A minibinder against a PE domain-containing protein from Actinoplanes

The binder covered a largely helical face of the target, a PE domain-containing protein from Actinoplanes. This surface was rich in aliphatic side chains, with aromatic residues toward one end and charged residues along its edges. All structures and binding effects described here were predicted by computation, and none was measured experimentally.

Target sequence: MSGEPLHVETDRLRASRDLQTRMADLASELACGVRGAATAGDAFGKLGGDAEASYRAWVEKEATGLEELTRMLSDVAAGLEFCAEQYDGVDTYNAEEMTGLQGRLP

Starting binder, 65 residues: MSEEEEELAKLILAPAKRSSRAIIEGMEKSGKASPEAIEREKKRYRRAFIRVLKKYGFDDLIKLL

Folding the sequences together gives this model.
Amino acid sequence: MSGEPLHVETDRLRASRDLQTRMADLASELACGVRGAATAGDAFGKLGGDAEASYRAWVEKEATGLEELTRMLSDVAAGLEFCAEQYDGVDTYNAEEMTGLQGRLP
Amino acid sequence: MSEEEEELAKLILAPAKRSSRAIIEGMEKSGKASPEAIEREKKRYRRAFIRVLKKYGFDDLIKLL
């Protein structure tokens, strides 16, 4: 038995994976919400093109940042699951490469 | 909720809170939105944030709104 089947570390890894997944989903939904708010700007469209364009560009930057967080958190979650699978034993031969960690401690 | 989870949540919420605040401030500065419309939009954003936080199991984070 590789590692420790009752070992708290596997449980902690998967709990952290679940947290990161929920955070990624939150960030993704907030990105959609930020963009949706910008399109609800009929009231802002009456202000003139320059003010609206500047506002839309700024909102797009905010939404893009949330999508980058979503991707980072999803990558962390995948890495945590990969680590947890190593502790589960022999069925890990299909384990994914950890693209964000490259198999080394930070 | 751990400090780590709370700090991460602040990082995720901040862009969305800034965006909603910018919209409300734009309505206030335009002079075209009534106080009632502005208050209605503030309530809509708060309820939307609460709904999303509850959806993903972050009820404890409502205090950050």

Each mutant carried one replacement in the binder and was compared with the template, meaning the best design up to that point.

(1) I23L altered a residue in the binder's first helix that lay against target F44 and Y55. The replacement was predicted to be neutral, and the starting design remained the template. Leucine kept only the Y55 contact, suggesting that little depended on F44 at this position.

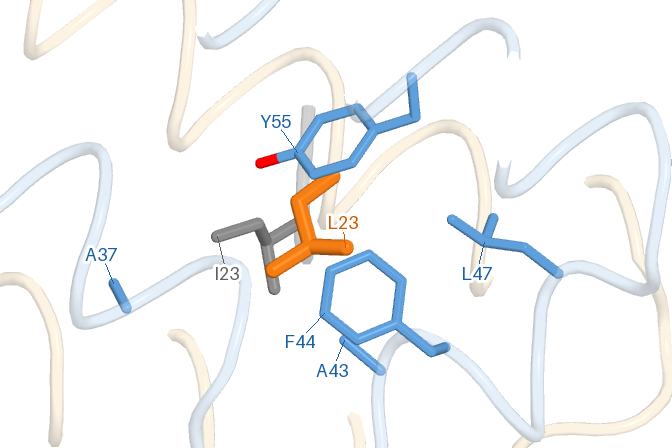
I23L near target F44 and Y55, with the old side chain in gray, the new one in orange and target residues in blue. Here and below, any dashes link polar atoms that lie close in one sampled model; the text goes by what most predictions agree on, which may be fewer bonds.

(2) K55R, in the second helix, replaced a lysine that formed a salt bridge with target E29. This mutant was predicted to bind worse and was set aside. Arginine formed the same bridge, so the contacts did not explain the loss.

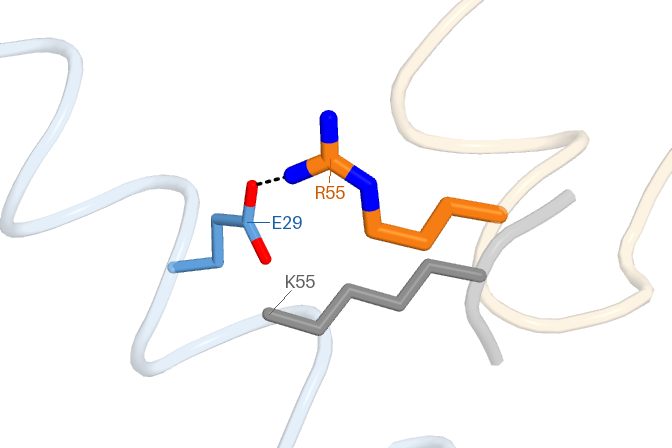
K55R beside target E29.

(3) G26F added a side chain to the first helix where glycine had no consistent target contact. The mutant was predicted to bind far more tightly and became the template. Phenylalanine rested on target S54 and Y55, and the binder shifted, bringing its I12 against target L69 and its A16 against target L66 while giving up some other contacts. Covering exposed aromatic surface probably helped, as might replacing a flexible glycine within a helix.

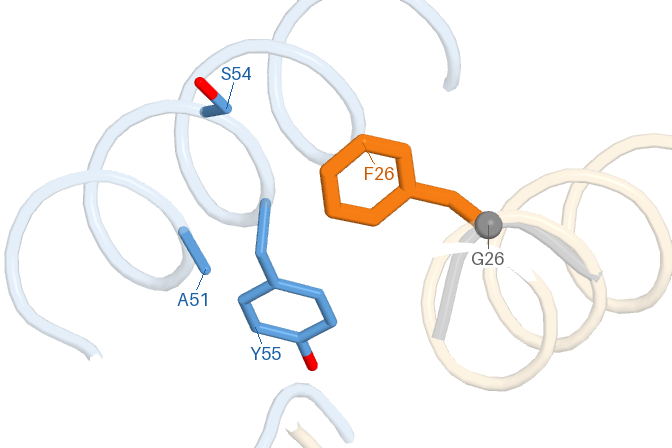
G26F near target A51, S54 and Y55, with the old binder superimposed on the new pose.

(4) F26H exchanged the ring lying on target S54 and Y55 for a smaller, polar one. Predicted binding was essentially unchanged, and F26 was retained. Histidine hydrogen-bonded to target S54 and touched target W58, interactions that may have compensated for the lost packing.

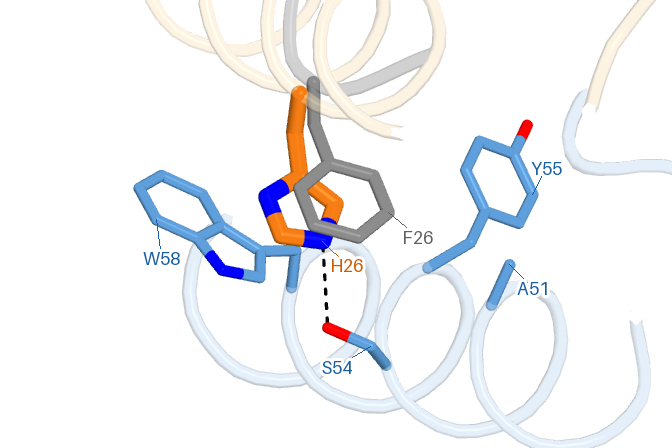
F26H among target S54, Y55 and W58.

(5) I12L changed a first-helix residue nestled among target M23, L26, A27, L69 and L73. The mutant underperformed in silico and was discarded. Leucine no longer reached A27 or L69, although new contacts appeared elsewhere. Since the two side chains are isomers, shape was the likely cause, with branching at the β-carbon fitting this hydrophobic patch better.

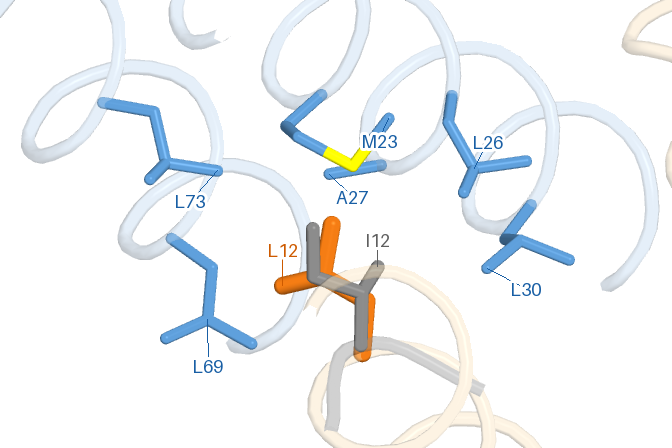
I12L among target M23, L26, A27, L69 and L73.

(6) P15R replaced a first-helix proline that only grazed target L66 and L69. It was predicted to strengthen binding, and G26F/P15R became the template. Arginine lay against target L66, and binder E41 gained a contact with target Y55. The aliphatic stem of arginine may have supplied useful packing, and removing proline may have regularized the helix, but this mutant could not separate the two effects.

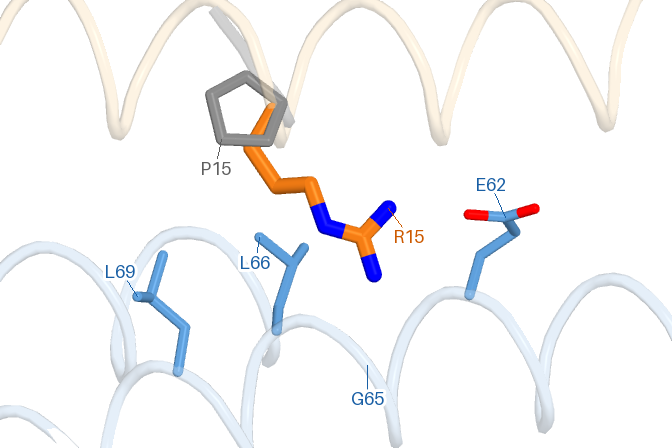
P15R near target E62, G65, L66 and L69.

(7) I12V shortened the isoleucine that contacted target M23, L26, A27, L69 and L73. The mutant was predicted to bind about as well as the template, which stayed in place. Valine kept all these partners except L73. Like isoleucine and unlike leucine, it is β-branched and touched A27 and L69, supporting the idea that shape mattered more than size here.

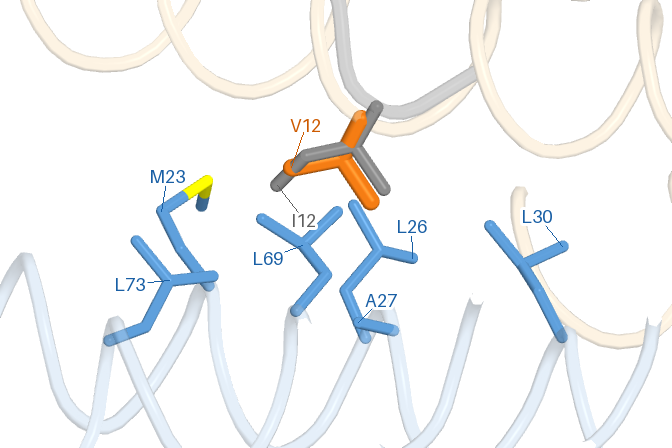
I12V among target M23, L26, A27, L69 and L73.

(8) I23H acted on an isoleucine that, in the current template, touched target Y55, V59 and E62. Much weaker binding was predicted, and the mutant was dropped. Histidine contacted target A38, Y55 and W58, with a hydrogen bond to Y55, but left V59 and E62. Binder F26, M27 and K32 each lost a contact too, suggesting that the polar ring fitted poorly and unsettled the surrounding interface.

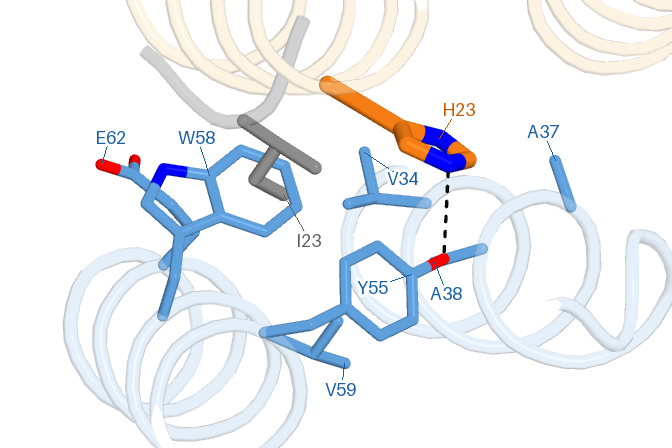
I23H near target A38, Y55, W58, V59 and E62.

(9) L8M replaced a leucine early in the first helix that rested on target M23. The predicted effect was neutral, so the template was kept. Methionine touched both M23 and L19 of the target, and either hydrophobic side chain appeared adequate.

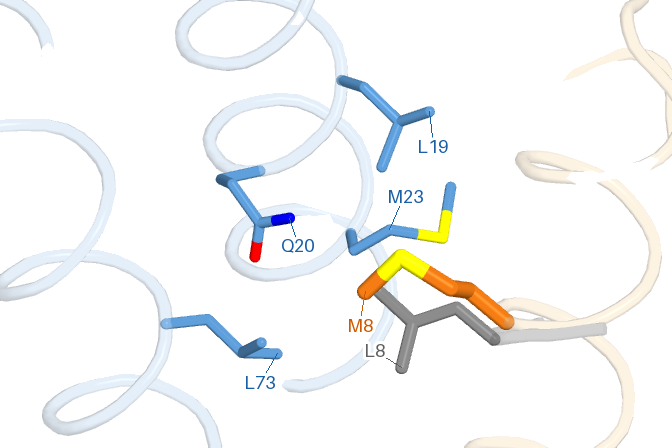
L8M near target L19 and M23.

(10) S19A removed the hydroxyl from a first-helix serine that touched and hydrogen-bonded to target E62. The mutant performed like the template in silico and was not adopted. Alanine still lay against E62. The hydrogen bond probably contributed little, or its loss was offset by alanine's preference for helices.

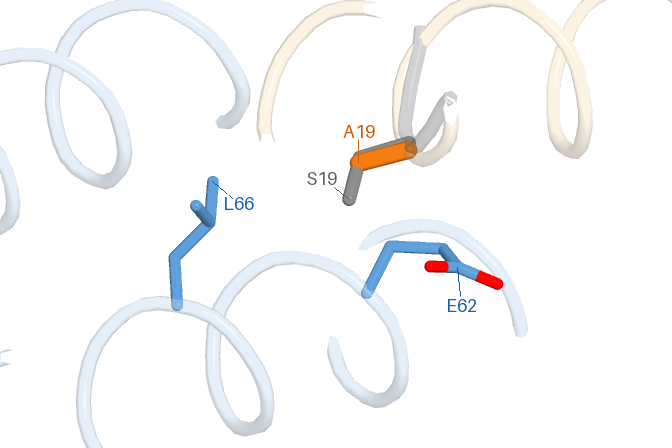
S19A near target E62 and L66.

(11) E5L replaced a glutamate near the binder's N-terminus that contacted target L19 and M23 and formed a salt bridge with target R22. It was predicted to be deleterious, and E5 was retained. Leucine preserved both packing contacts but could not pair with R22. Charge complementarity at this edge therefore seemed more valuable than added hydrophobicity.

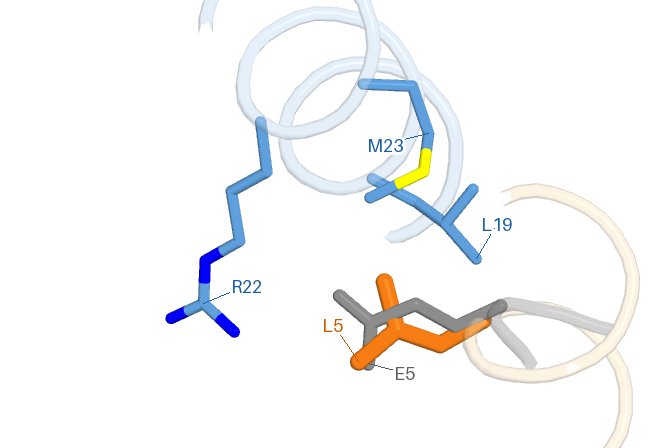
E5L near target L19, R22 and M23.

(12) A33F enlarged a residue in the binder's connecting loop that touched target F44. The mutant was predicted to bind neither better nor worse, leaving the template unchanged. Phenylalanine reached target L47 and Y55 instead, while binder A37 lost target A43, so gains and losses may have cancelled.

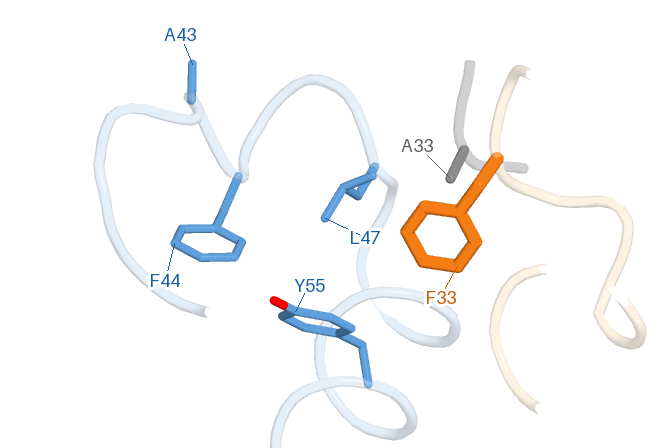
A33F near target F44, L47 and Y55.

(13) M27Y placed an aromatic ring where a first-helix methionine had rested on target Y55. No clear change in binding was predicted, and M27 stayed. Tyrosine kept Y55 and added target A43 and F44, but binder A22 and A37 lost contacts with target W58 and A43, respectively, possibly offsetting the extra packing.

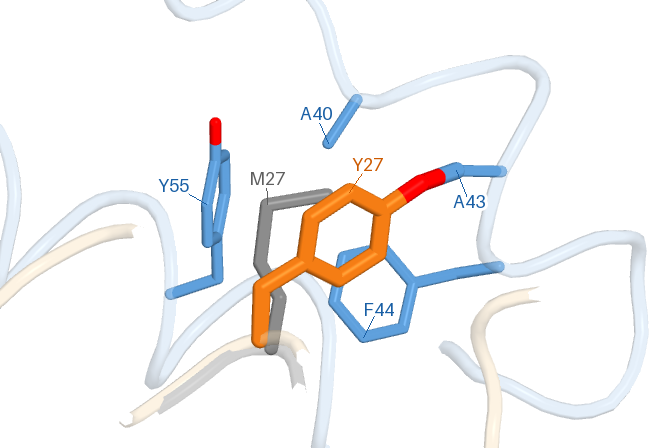
M27Y near target A43, F44 and Y55.

(14) E4R reversed the charge of a first-helix residue that lay against target L19. This replacement was predicted to be neutral and was not carried forward. Arginine only brushed L19. Unlike its neighbor E5, this glutamate had no salt bridge to the target, which probably explained the tolerance.

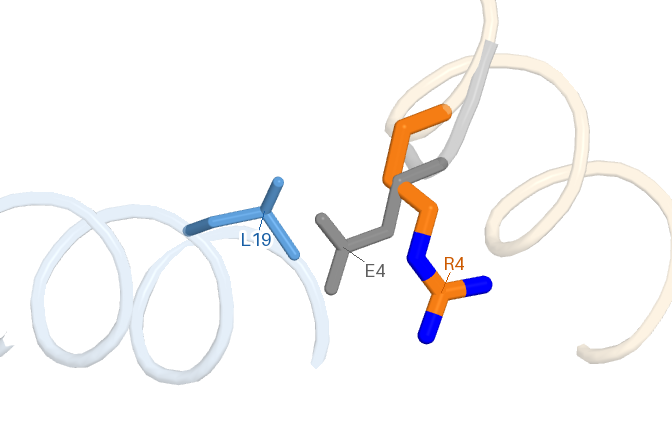
E4R beside target L19.

(15) I23W introduced the largest side chain in place of the isoleucine touching target Y55, V59 and E62. The mutant underperformed by a wide margin in silico and was set aside. Tryptophan lay on target F44 and Y55, abandoning V59 and E62, and binder M27 and K32 lost contacts as they had with histidine. The site apparently suited an aliphatic side chain better than a rigid ring, whether polar or largely hydrophobic.

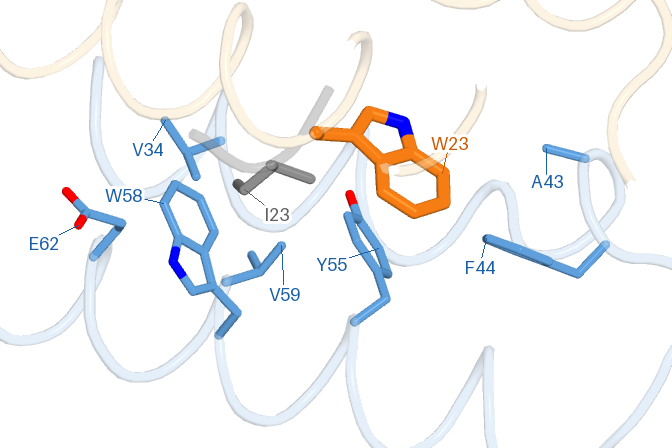
I23W near target F44, Y55, V59 and E62.

(16) F26I replaced the phenylalanine that by now covered target S54, Y55 and W58. Predicted binding was comparable, and the template kept F26. Isoleucine retained Y55 and W58 but not S54. With phenylalanine, histidine and isoleucine all serving, the advantage over glycine probably came from having a substantial side chain rather than from aromaticity.

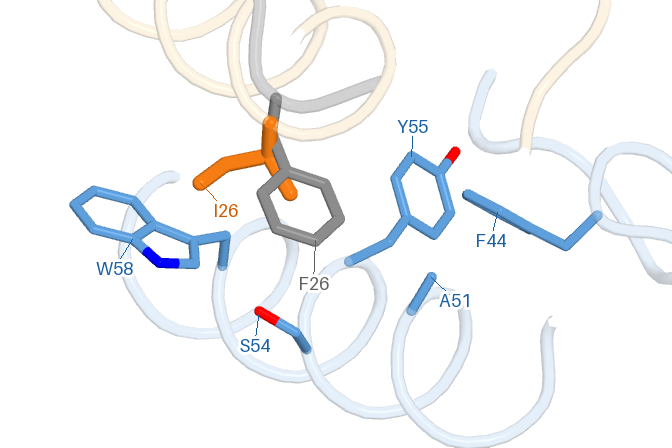
F26I near target S54, Y55 and W58.

(17) A37M lengthened a second-helix residue that touched target A43. The mutant matched the template in silico and was not taken further. Methionine also reached target F44, but extra contact with this target loop appeared to be worth little.

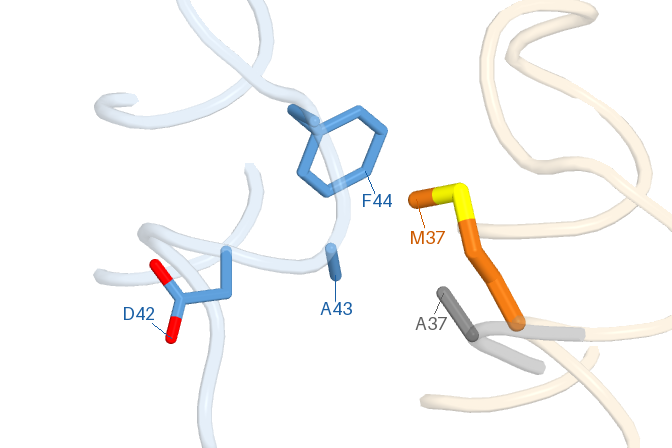
A37M near target A43 and F44.

(18) V52N put a polar amide in place of a second-helix valine that lay on target E29 and L30. It was predicted to weaken binding and was not kept. Asparagine touched only E29, and binder A48 and F49 lost contacts with target G33 and V34, respectively. A nonpolar side chain was probably needed to cover L30 and keep this helix seated.

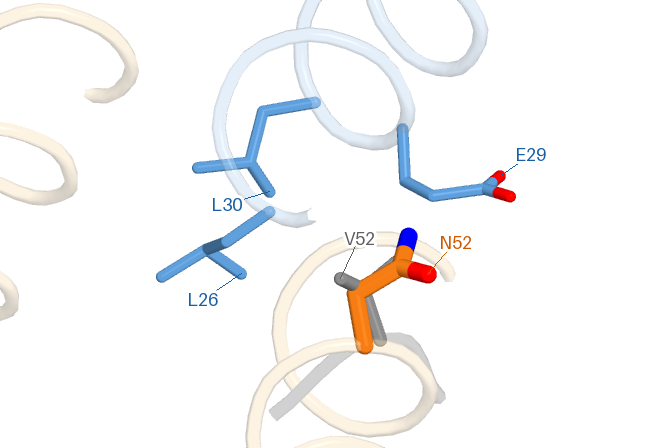
V52N near target L26, E29 and L30.

The best design overall was G26F/P15R. It had a confidently modelled interface and was predicted to bind far better than the starting design.

Final binder: MSEEEEELAKLILARAKRSSRAIIEFMEKSGKASPEAIEREKKRYRRAFIRVLKKYGFDDLIKLL

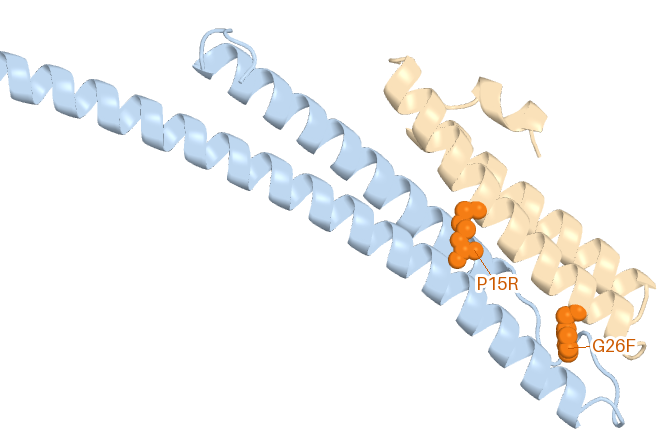
The final complex, with the target in pale blue, the binder in pale orange and the side chains that differ from the start as orange spheres.

Taken together, the predictions favored a binder that covered both the aliphatic and the aromatic regions of this face. Binder position 12 was best served by β-branched isoleucine or valine against target M23, L26, A27 and L69, and position 52 by a nonpolar side chain over target L30. Binder F49, Y56 and F58 also covered this region but were not varied. Near target Y55 and W58, the predictions favored a substantial side chain at binder position 26 and an aliphatic one at 23, with leucine tested there only before the pose shifted. At position 15, beside target L66, arginine was preferred to proline. Along the edges, the predictions favored binder E5 opposite target R22 and binder K55 opposite target E29.

The choices to avoid, by these predictions, were glycine at binder position 26, histidine or tryptophan at 23, proline at 15, leucine at 5 or 12, asparagine at 52 and arginine at 55. Positions 4, 8 and 19 tolerated the replacements tried, while larger side chains reaching target loop residues A43, F44 and L47 from positions 27, 33 or 37 brought no predicted gain.